The target is a phage integrase SAM-like domain-containing protein from Bacillales.

Target sequence: MELAKGEGKELAHRGTTFADFFEHWIYLVKVNDVKETTFQNYVRTLGIVRNLFQDIQLKDLNDIVVQKKIDEYAKTHSRKTTHEVLRKIKTSLRDAYARGYIANDFARLVKTRGENPPK

Starting nanobody, numbered sequentially along the chain: QVQLVESGGGSVQAGGSLRLSCAASGVTSSIFGMGWFRQAPGKQREFVAAIFLSSGGIYYADSVKGRFTITRDNAKNTMYLQMDSLKPEDTAVYYCNAMIQESPFDSSNYWGQGTQVTVSS

Predicted structure:
């Protein structure tokens, strides 16, 4: 199932979009790590990632860009739903950092801002 | 109402070939991706292959790489799995799966009922 050789896995190269990285990552890393039902939630999140991030390149991501995109998503979705989407995005970005595809571990700076019900 | 119809399963001797098909009907939105999973008795359902429309990405489980080929006919919303050099351990119920993009931020996961593949030694 891996597309990359057993070395550092070829999940991304210069010019790889975040959406393409996320797709490669779920099929090369996550598919064997989680139950099939959980994996389908990652595939659903891939669809969201493609619509939010479009052709933004992985190397151009930072906390400000990701925060802006997740805030856009939050305008039409609950805080709980937004949090679950963001969690999967953050997991992929922490793994990208660990593998050296991005220079900084900025994912922890991004926060869920979905609407809260009034008291 | 989305329906996935599998065909092509059956019995074959080790070393033989089978071609599975999965046709999607009732789709009013775009298919995001399609794939195959399989489940042998007493085992968890496992990933076999997937193909994605937007990226063109194609993925295989390590156990089938080089022997199985997934393809798609976009015009017919039909996916195929060519299975060559079949082994007894490929014996399982094969399930086709489709993820359909219902709206920009929502997709639905659909499954076929499965088709039995039996490989005898």
């Amino acid at each position: 199932m891996e597309l990359a050789k057993g070395e550092g896995k070829e999940l991304a190269h210069r010019g790889t979009t975040f959406a393409d990285f996320f797709e490669h990552w779920i099929y090369l890393v996550k598919v064997n790590d989680v139950k099939e039902t959980t994996f389908q939630n990652y595939v659903r999140t891939l669809g969201i990632v493609r619509n939010l991030f479009q052709d933004i390149q992985l190397k151009d991501l930072n906390d400000i860009v990701v925060q802006k995109k997740i805030d856009e998503y939050a305008k039409t979705h609950s805080r709980k739903t937004t949090h679950e989407v963001l969690r999967k995005i953050k997991t992929s970005l922490r793994d990208a950092y660990a593998r050296g595809y991005i220079a900084n571990d900025f994912a922890r700076l991004v926060k869920t801002r979905g609407e809260n019900p009034p008291k | 109402q989305v329906q996935l119809v599998e065909s092509g399963g059956g019995s074959v001797q080790a070393g033989g070939s089978l071609r599975l098909s999965c046709a999607a009907s009732g789709v009013t939105s775009s298919i995001f991706g399609m794939g195959w999973f399989r489940q042998a008795p007493g085992k968890q359902r496992e990933f076999v292959a997937a193909i994605f429309l937007s990226s063109g990405g194609i993925y295989y489980a390590d156990s089938v790489k080089g022997r199985f080929t997934i393809t798609r006919d976009n015009a017919k919303n039909t996916m195929y799995l060519q299975m060559d050099s079949l082994k007894p351990e490929d014996t399982a119920v094969y399930y086709c799966n489709a993820m359909i993009q219902e709206s920009p931020f929502d997709s639905s996961n659909y499954w076929g009922q499965g088709t039995q593949v039996t490989v005898s030694s």

All structures and binding outcomes here were computed, not measured.

## Round 1: P104S and N109W

With P104S and N109W in CDR3, the nanobody was likely a poorer binder than the current lead, the starting design. Pro104's backbone had hydrogen-bonded to target Asn51, which Ser104 only grazed, and binder Phe105 also lost Asn51. Trp109 lay against target Val43, whereas Asn109 had met Gln40. Losing proline's rigidity may have loosened the loop, though either swap could be responsible.

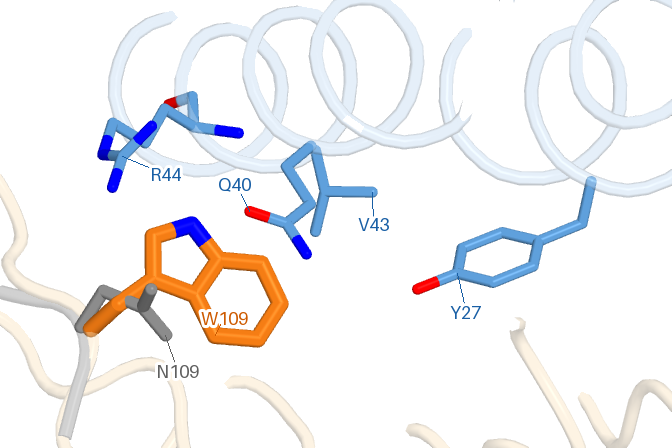
N109W near target Gln40, Val43 and Arg44, with the old binder overlaid on the new pose (old side chain gray, new orange, target blue). These views use one predicted model apiece and draw its polar contacts as dashes; a bond that most other predictions lack is treated as absent in the text.

## Round 2: I58F and N97Y

Following I58F in CDR2 and N97Y in CDR3, the target was predicted to be bound far worse than by the current lead. Ile58 had made no lasting contact, and Asn97 had only brushed target Gln40. The variant could not be placed reliably, and those sparse contacts do not explain why.

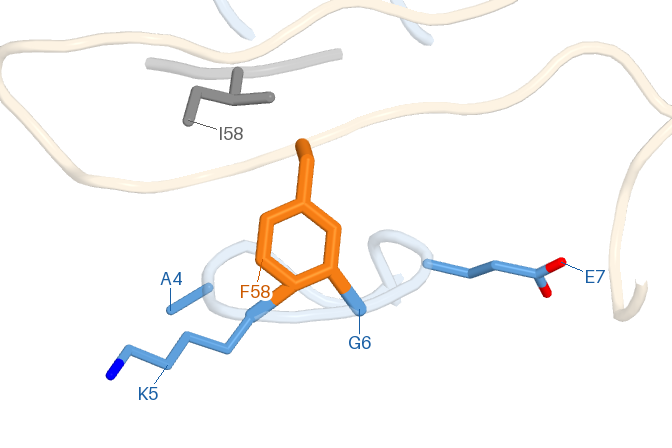
I58F with target Ala4, Lys5, Gly6 and Glu7.

## Round 3: S107R

In the S107R variant, the predicted interaction was greatly weakened. The backbone of CDR3's Ser107 had hydrogen-bonded to target Arg44, but no dependable pose emerged with arginine. A long, positive side chain was plausibly unwelcome beside another arginine.

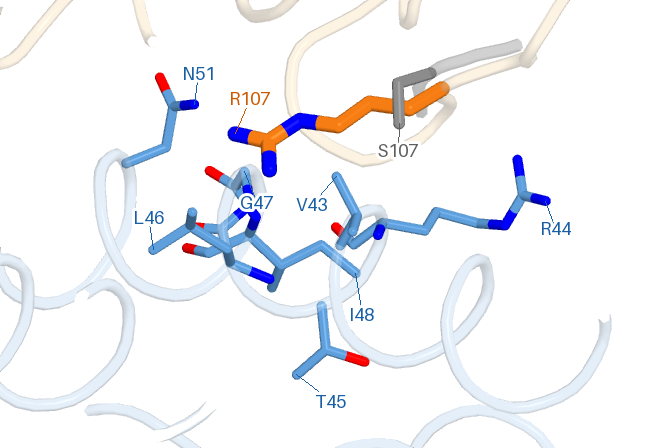
S107R overlaid on the earlier pose, near target Val43, Arg44 and Asn51.

## Round 4: F105Y

The F105Y variant was predicted to bind neither more nor less strongly than the current lead. In CDR3, Phe105 had nestled against target Asn51, Leu52, Tyr73 and His77. Tyr105 kept these, reached Ile48 and hydrogen-bonded to Asn51. However, the pose shifted and binder Pro104 lost its bond to Asn51, perhaps cancelling the gain.

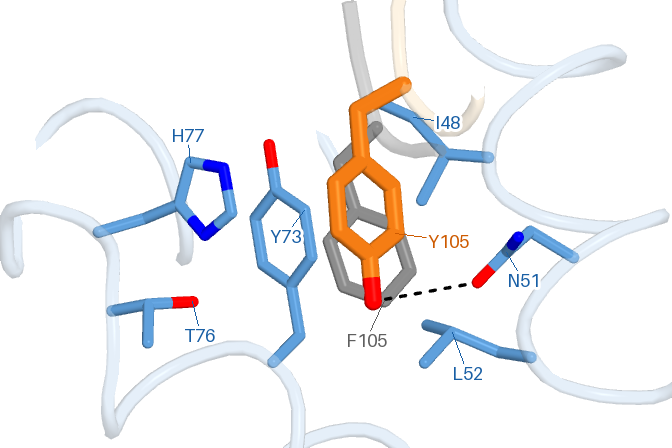
F105Y among target Ile48, Asn51, Leu52, Tyr73 and His77.

## Round 5: F52K and Y59S

Under F52K and Y59S in CDR2, predicted binding was severely impaired. Phe52 had rested on target Glu23, Tyr27 and Leu46, while Tyr59 had hydrogen-bonded to Glu23 and lain along His24 and Tyr27. The variant had no reliable pose, possibly because neither replacement offered a broad ring to cover this helical surface.

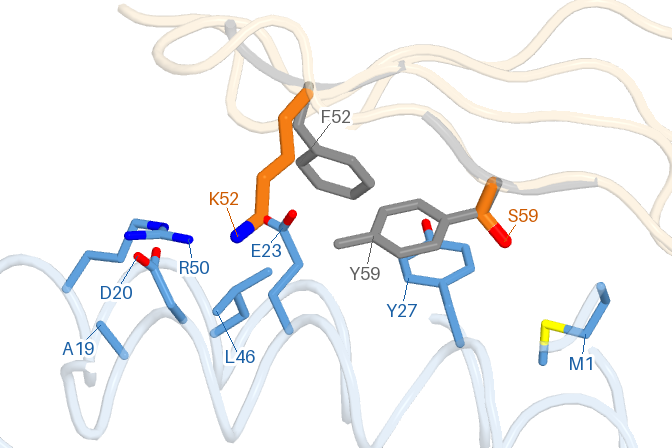
F52K and Y59S overlaid on the earlier pose, near target Glu23, Tyr27 and Leu46.

## Round 6: F52S and N109I

F52S with N109I likely made a far poorer binder than the current lead. Serine removed the ring that had covered target Leu46, and isoleucine removed the polar amide beside Gln40. The model settled on no trustworthy arrangement, and the two effects could not be separated.

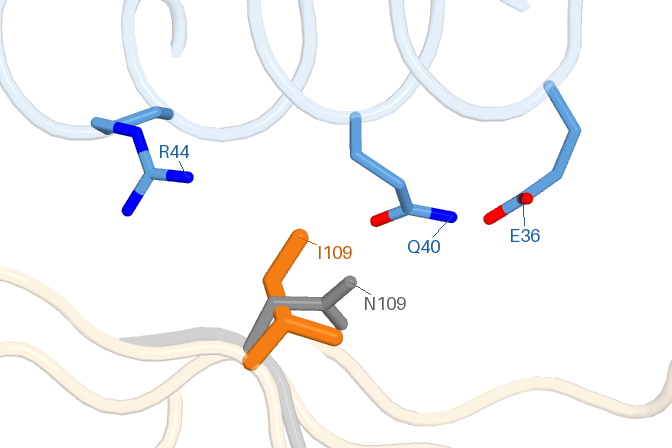
N109I overlaid on the earlier pose, near target Glu36, Gln40 and Arg44.

## Round 7: G57R and Y59W

After G57R and Y59W in CDR2, the target was expected to be bound much worse. Gly57 had only skimmed target Glu23, while Tyr59 had hydrogen-bonded to it. No convincing pose was found. Tryptophan is bulkier than tyrosine and lacks its hydroxyl, which may have mattered, though arginine could also have contributed.

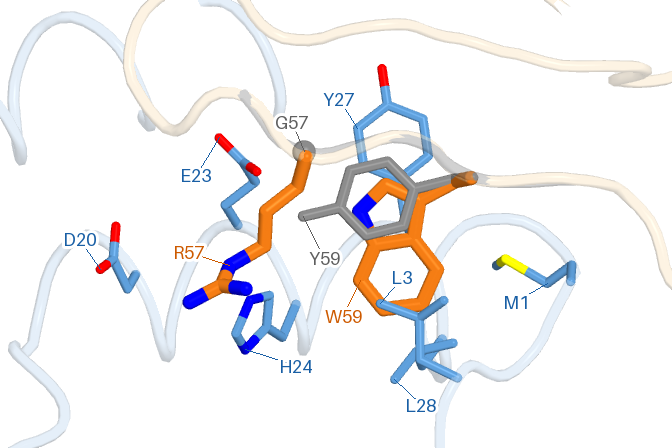
Y59W and G57R overlaid on the earlier pose, near target Glu23, His24 and Tyr27.

## Round 8: I58R

In the I58R variant, the modelled interaction was preserved. Neither isoleucine nor arginine made steady contact with the target, which probably explains why this CDR2 position tolerated so different a side chain. The current lead was kept.

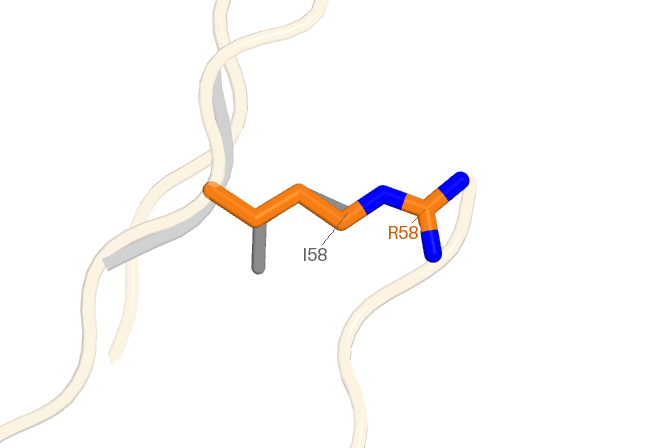
I58R, with no target residue close enough to draw.

## Round 9: F52G

Built from the current lead, the F52G variant was the weaker binder in the prediction. Phe52's contacts with target Glu23, Tyr27 and Leu46 disappeared, and the nanobody took a different pose in which Gly52 just brushed Leu28. This lone swap suggested that the ring helped seat the binder.

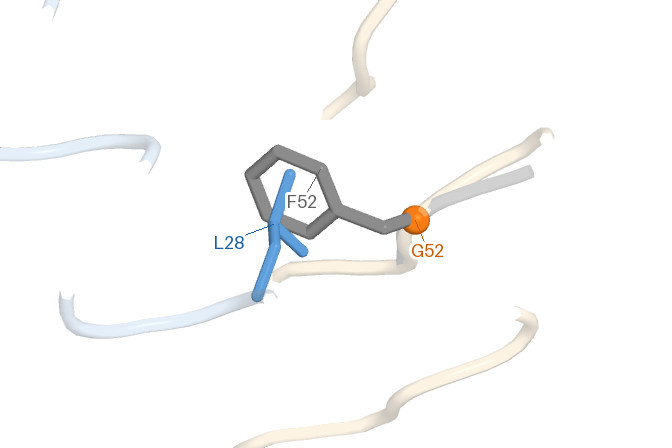
F52G near target Leu28, with the old binder overlaid on the new pose.

## Round 10: F52R

Predicted binding under F52R was sharply impaired, and no pose was credible. Arginine might in principle have paired with target Glu23, but a flexible, charged chain was probably a poor substitute for a ring against Tyr27 and Leu46.

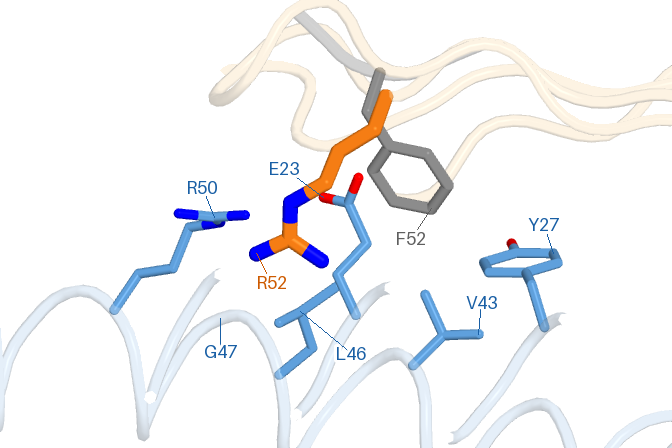
F52R overlaid on the earlier pose, near target Glu23, Tyr27, Leu46 and Arg50.

## Round 11: N109D

N109D gave what was likely a better binder than the current lead. Asn109 had leaned on target Gln40, whereas the similarly sized but negative Asp109 formed a salt bridge with Arg44. Binder Met99 also gained contact with Arg44. The new charge pair apparently outweighed any repulsion from nearby target Glu36. This variant became the current lead.

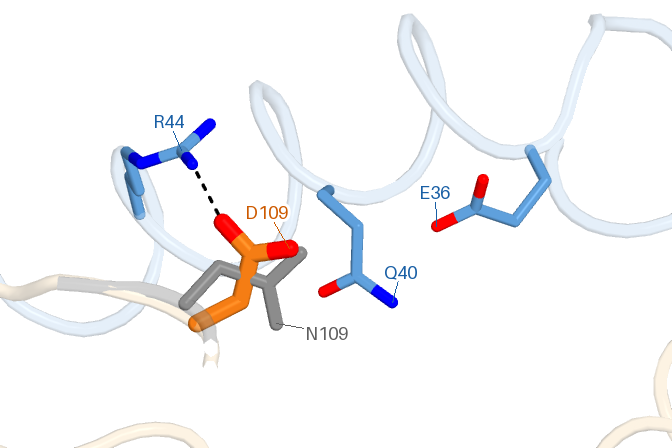
N109D with target Glu36, Gln40 and Arg44.

## Round 12: F32L

Following F32L in CDR1, the target was predicted to be bound far worse than by the current lead. Phe32 had spanned target Leu46, Gly47 and Arg50, but Leu32 reached only Leu46. In the binder's framework, Phe37 lost target Glu36 and Trp111 lost Gln40. New contacts, a salt bridge from binder Arg45 to Glu36 and Tyr59 against target Leu28, did not compensate. A flat ring probably suited the space over Gly47 better than a branched chain.

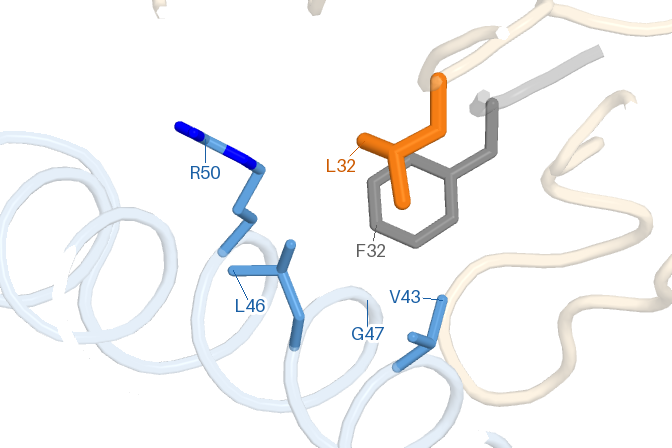
F32L with target Val43, Leu46, Gly47 and Arg50.

## Round 13: F32P and F52G

In the variant with F32P and F52G, the computed interaction was greatly weakened. Both rings had touched target Leu46, and Phe52 had by now also reached Val43. Without them the nanobody found no dependable placement, consistent with the losses when each position was changed alone.

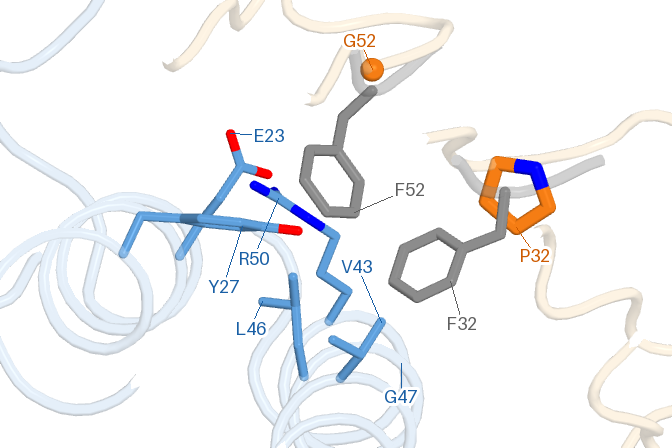
F32P and F52G overlaid on the earlier pose, near target Tyr27, Val43, Leu46 and Gly47.

## Round 14: A50F and S107V

Built from the current lead, the variant with A50F in CDR2 and S107V in CDR3 was the stronger binder in the prediction. Ala50 had touched target Tyr27. Phe50 instead met target Phe39, as did binder Phe37 and Phe47, forming an aromatic cluster. Ser107 had by then only grazed target Arg44, whereas Val107 lay against it and restored the backbone hydrogen bond.

Binder Tyr60 gained a backbone bond to Tyr27, while Phe52 lost Tyr27 and Met99 lost Arg44. Better nonpolar packing may explain the gain, but neither swap was tested alone. Both joined N109D in the current lead.

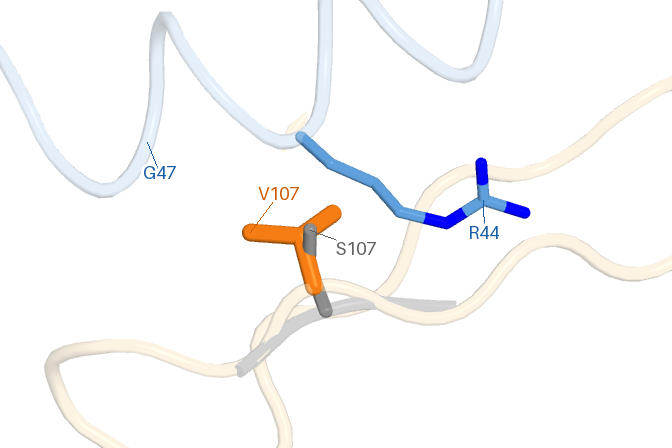
S107V with target Arg44 and Gly47.

## Round 15: S55W

Under S55W in CDR2, predicted binding was impaired. Trp55 hydrogen-bonded to target Glu23, as Ser55 had, and also pressed against Glu23 and Arg50. Binder Phe50 and Phe52 gained target Tyr27, and Phe37 gained Gln40. However, binder Phe32 lost Val43 and Arg50, and Phe47 lost Phe39. The bulky ring may have disturbed more valuable packing than it added.

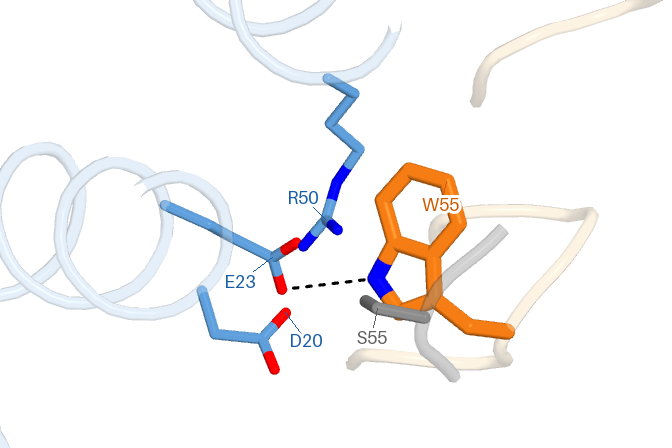
S55W with target Asp20, Glu23 and Arg50.

## Round 16: G57K

G57K left the nanobody likely on par with the current lead. Like glycine, Lys57 only skimmed target Glu23, so its charge found no steady partner. A new hydrogen bond from binder Ser54 to target Arg50 brought no clear benefit, and the swap was not kept.

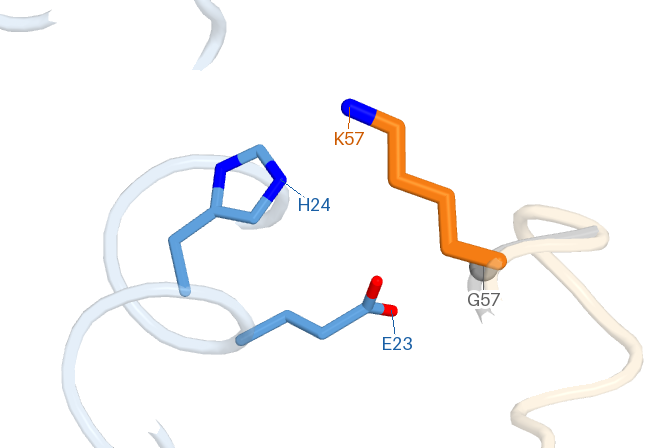
G57K with target Glu23 and His24.

## Round 17: S54D and F105W

Following S54D in CDR2 and F105W in CDR3, the target was expected to be bound about as well as by the current lead. Asp54, like serine, hardly reached target Arg50. Trp105 met the same residues as Phe105: target Ile48, Asn51, Leu52, Tyr73 and His77. With no new partners for either swap, little change was plausible, and neither was kept.

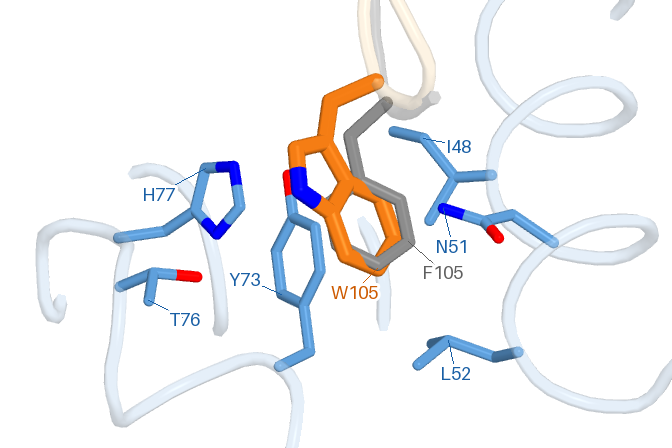
F105W among target Ile48, Asn51, Leu52, Tyr73 and His77.

## What the predictions favored

The best design came from round 14 and carried A50F, S107V and N109D. It had a confidently modelled interface and was predicted to bind far better than the start.

Final sequence: QVQLVESGGGSVQAGGSLRLSCAASGVTSSIFGMGWFRQAPGKQREFVAFIFLSSGGIYYADSVKGRFTITRDNAKNTMYLQMDSLKPEDTAVYYCNAMIQESPFDVSDYWGQGTQVTVSS

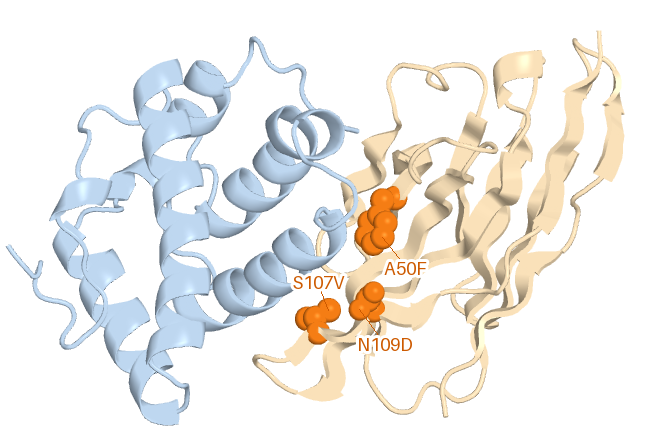
The whole final complex, with the target pale blue, the binder pale orange and the changed side chains as orange spheres.

The predictions favored aromatic side chains across the target's helices. Binder Phe32 and Phe52 covered the patch around target Val43 and Leu46, while Phe37, Phe47 and Phe50 gathered on Phe39. Position 105, beside target Leu52 and Tyr73, accepted each aromatic ring tried.

Polar contacts complemented this packing. Binder Ser55 and Tyr59 hydrogen-bonded to target Glu23, and Pro104's backbone to Asn51. Target Arg44 was best served by an acidic residue at binder position 109, with compact, uncharged valine at 107 in the best design.

The predictions argued against replacing Phe32 or Phe52 with smaller side chains, putting arginine at 52 or 107, and adding tryptophan's bulk at 55. Charges with no steady partner, as at 54, 57 and 58, offered no evident gain.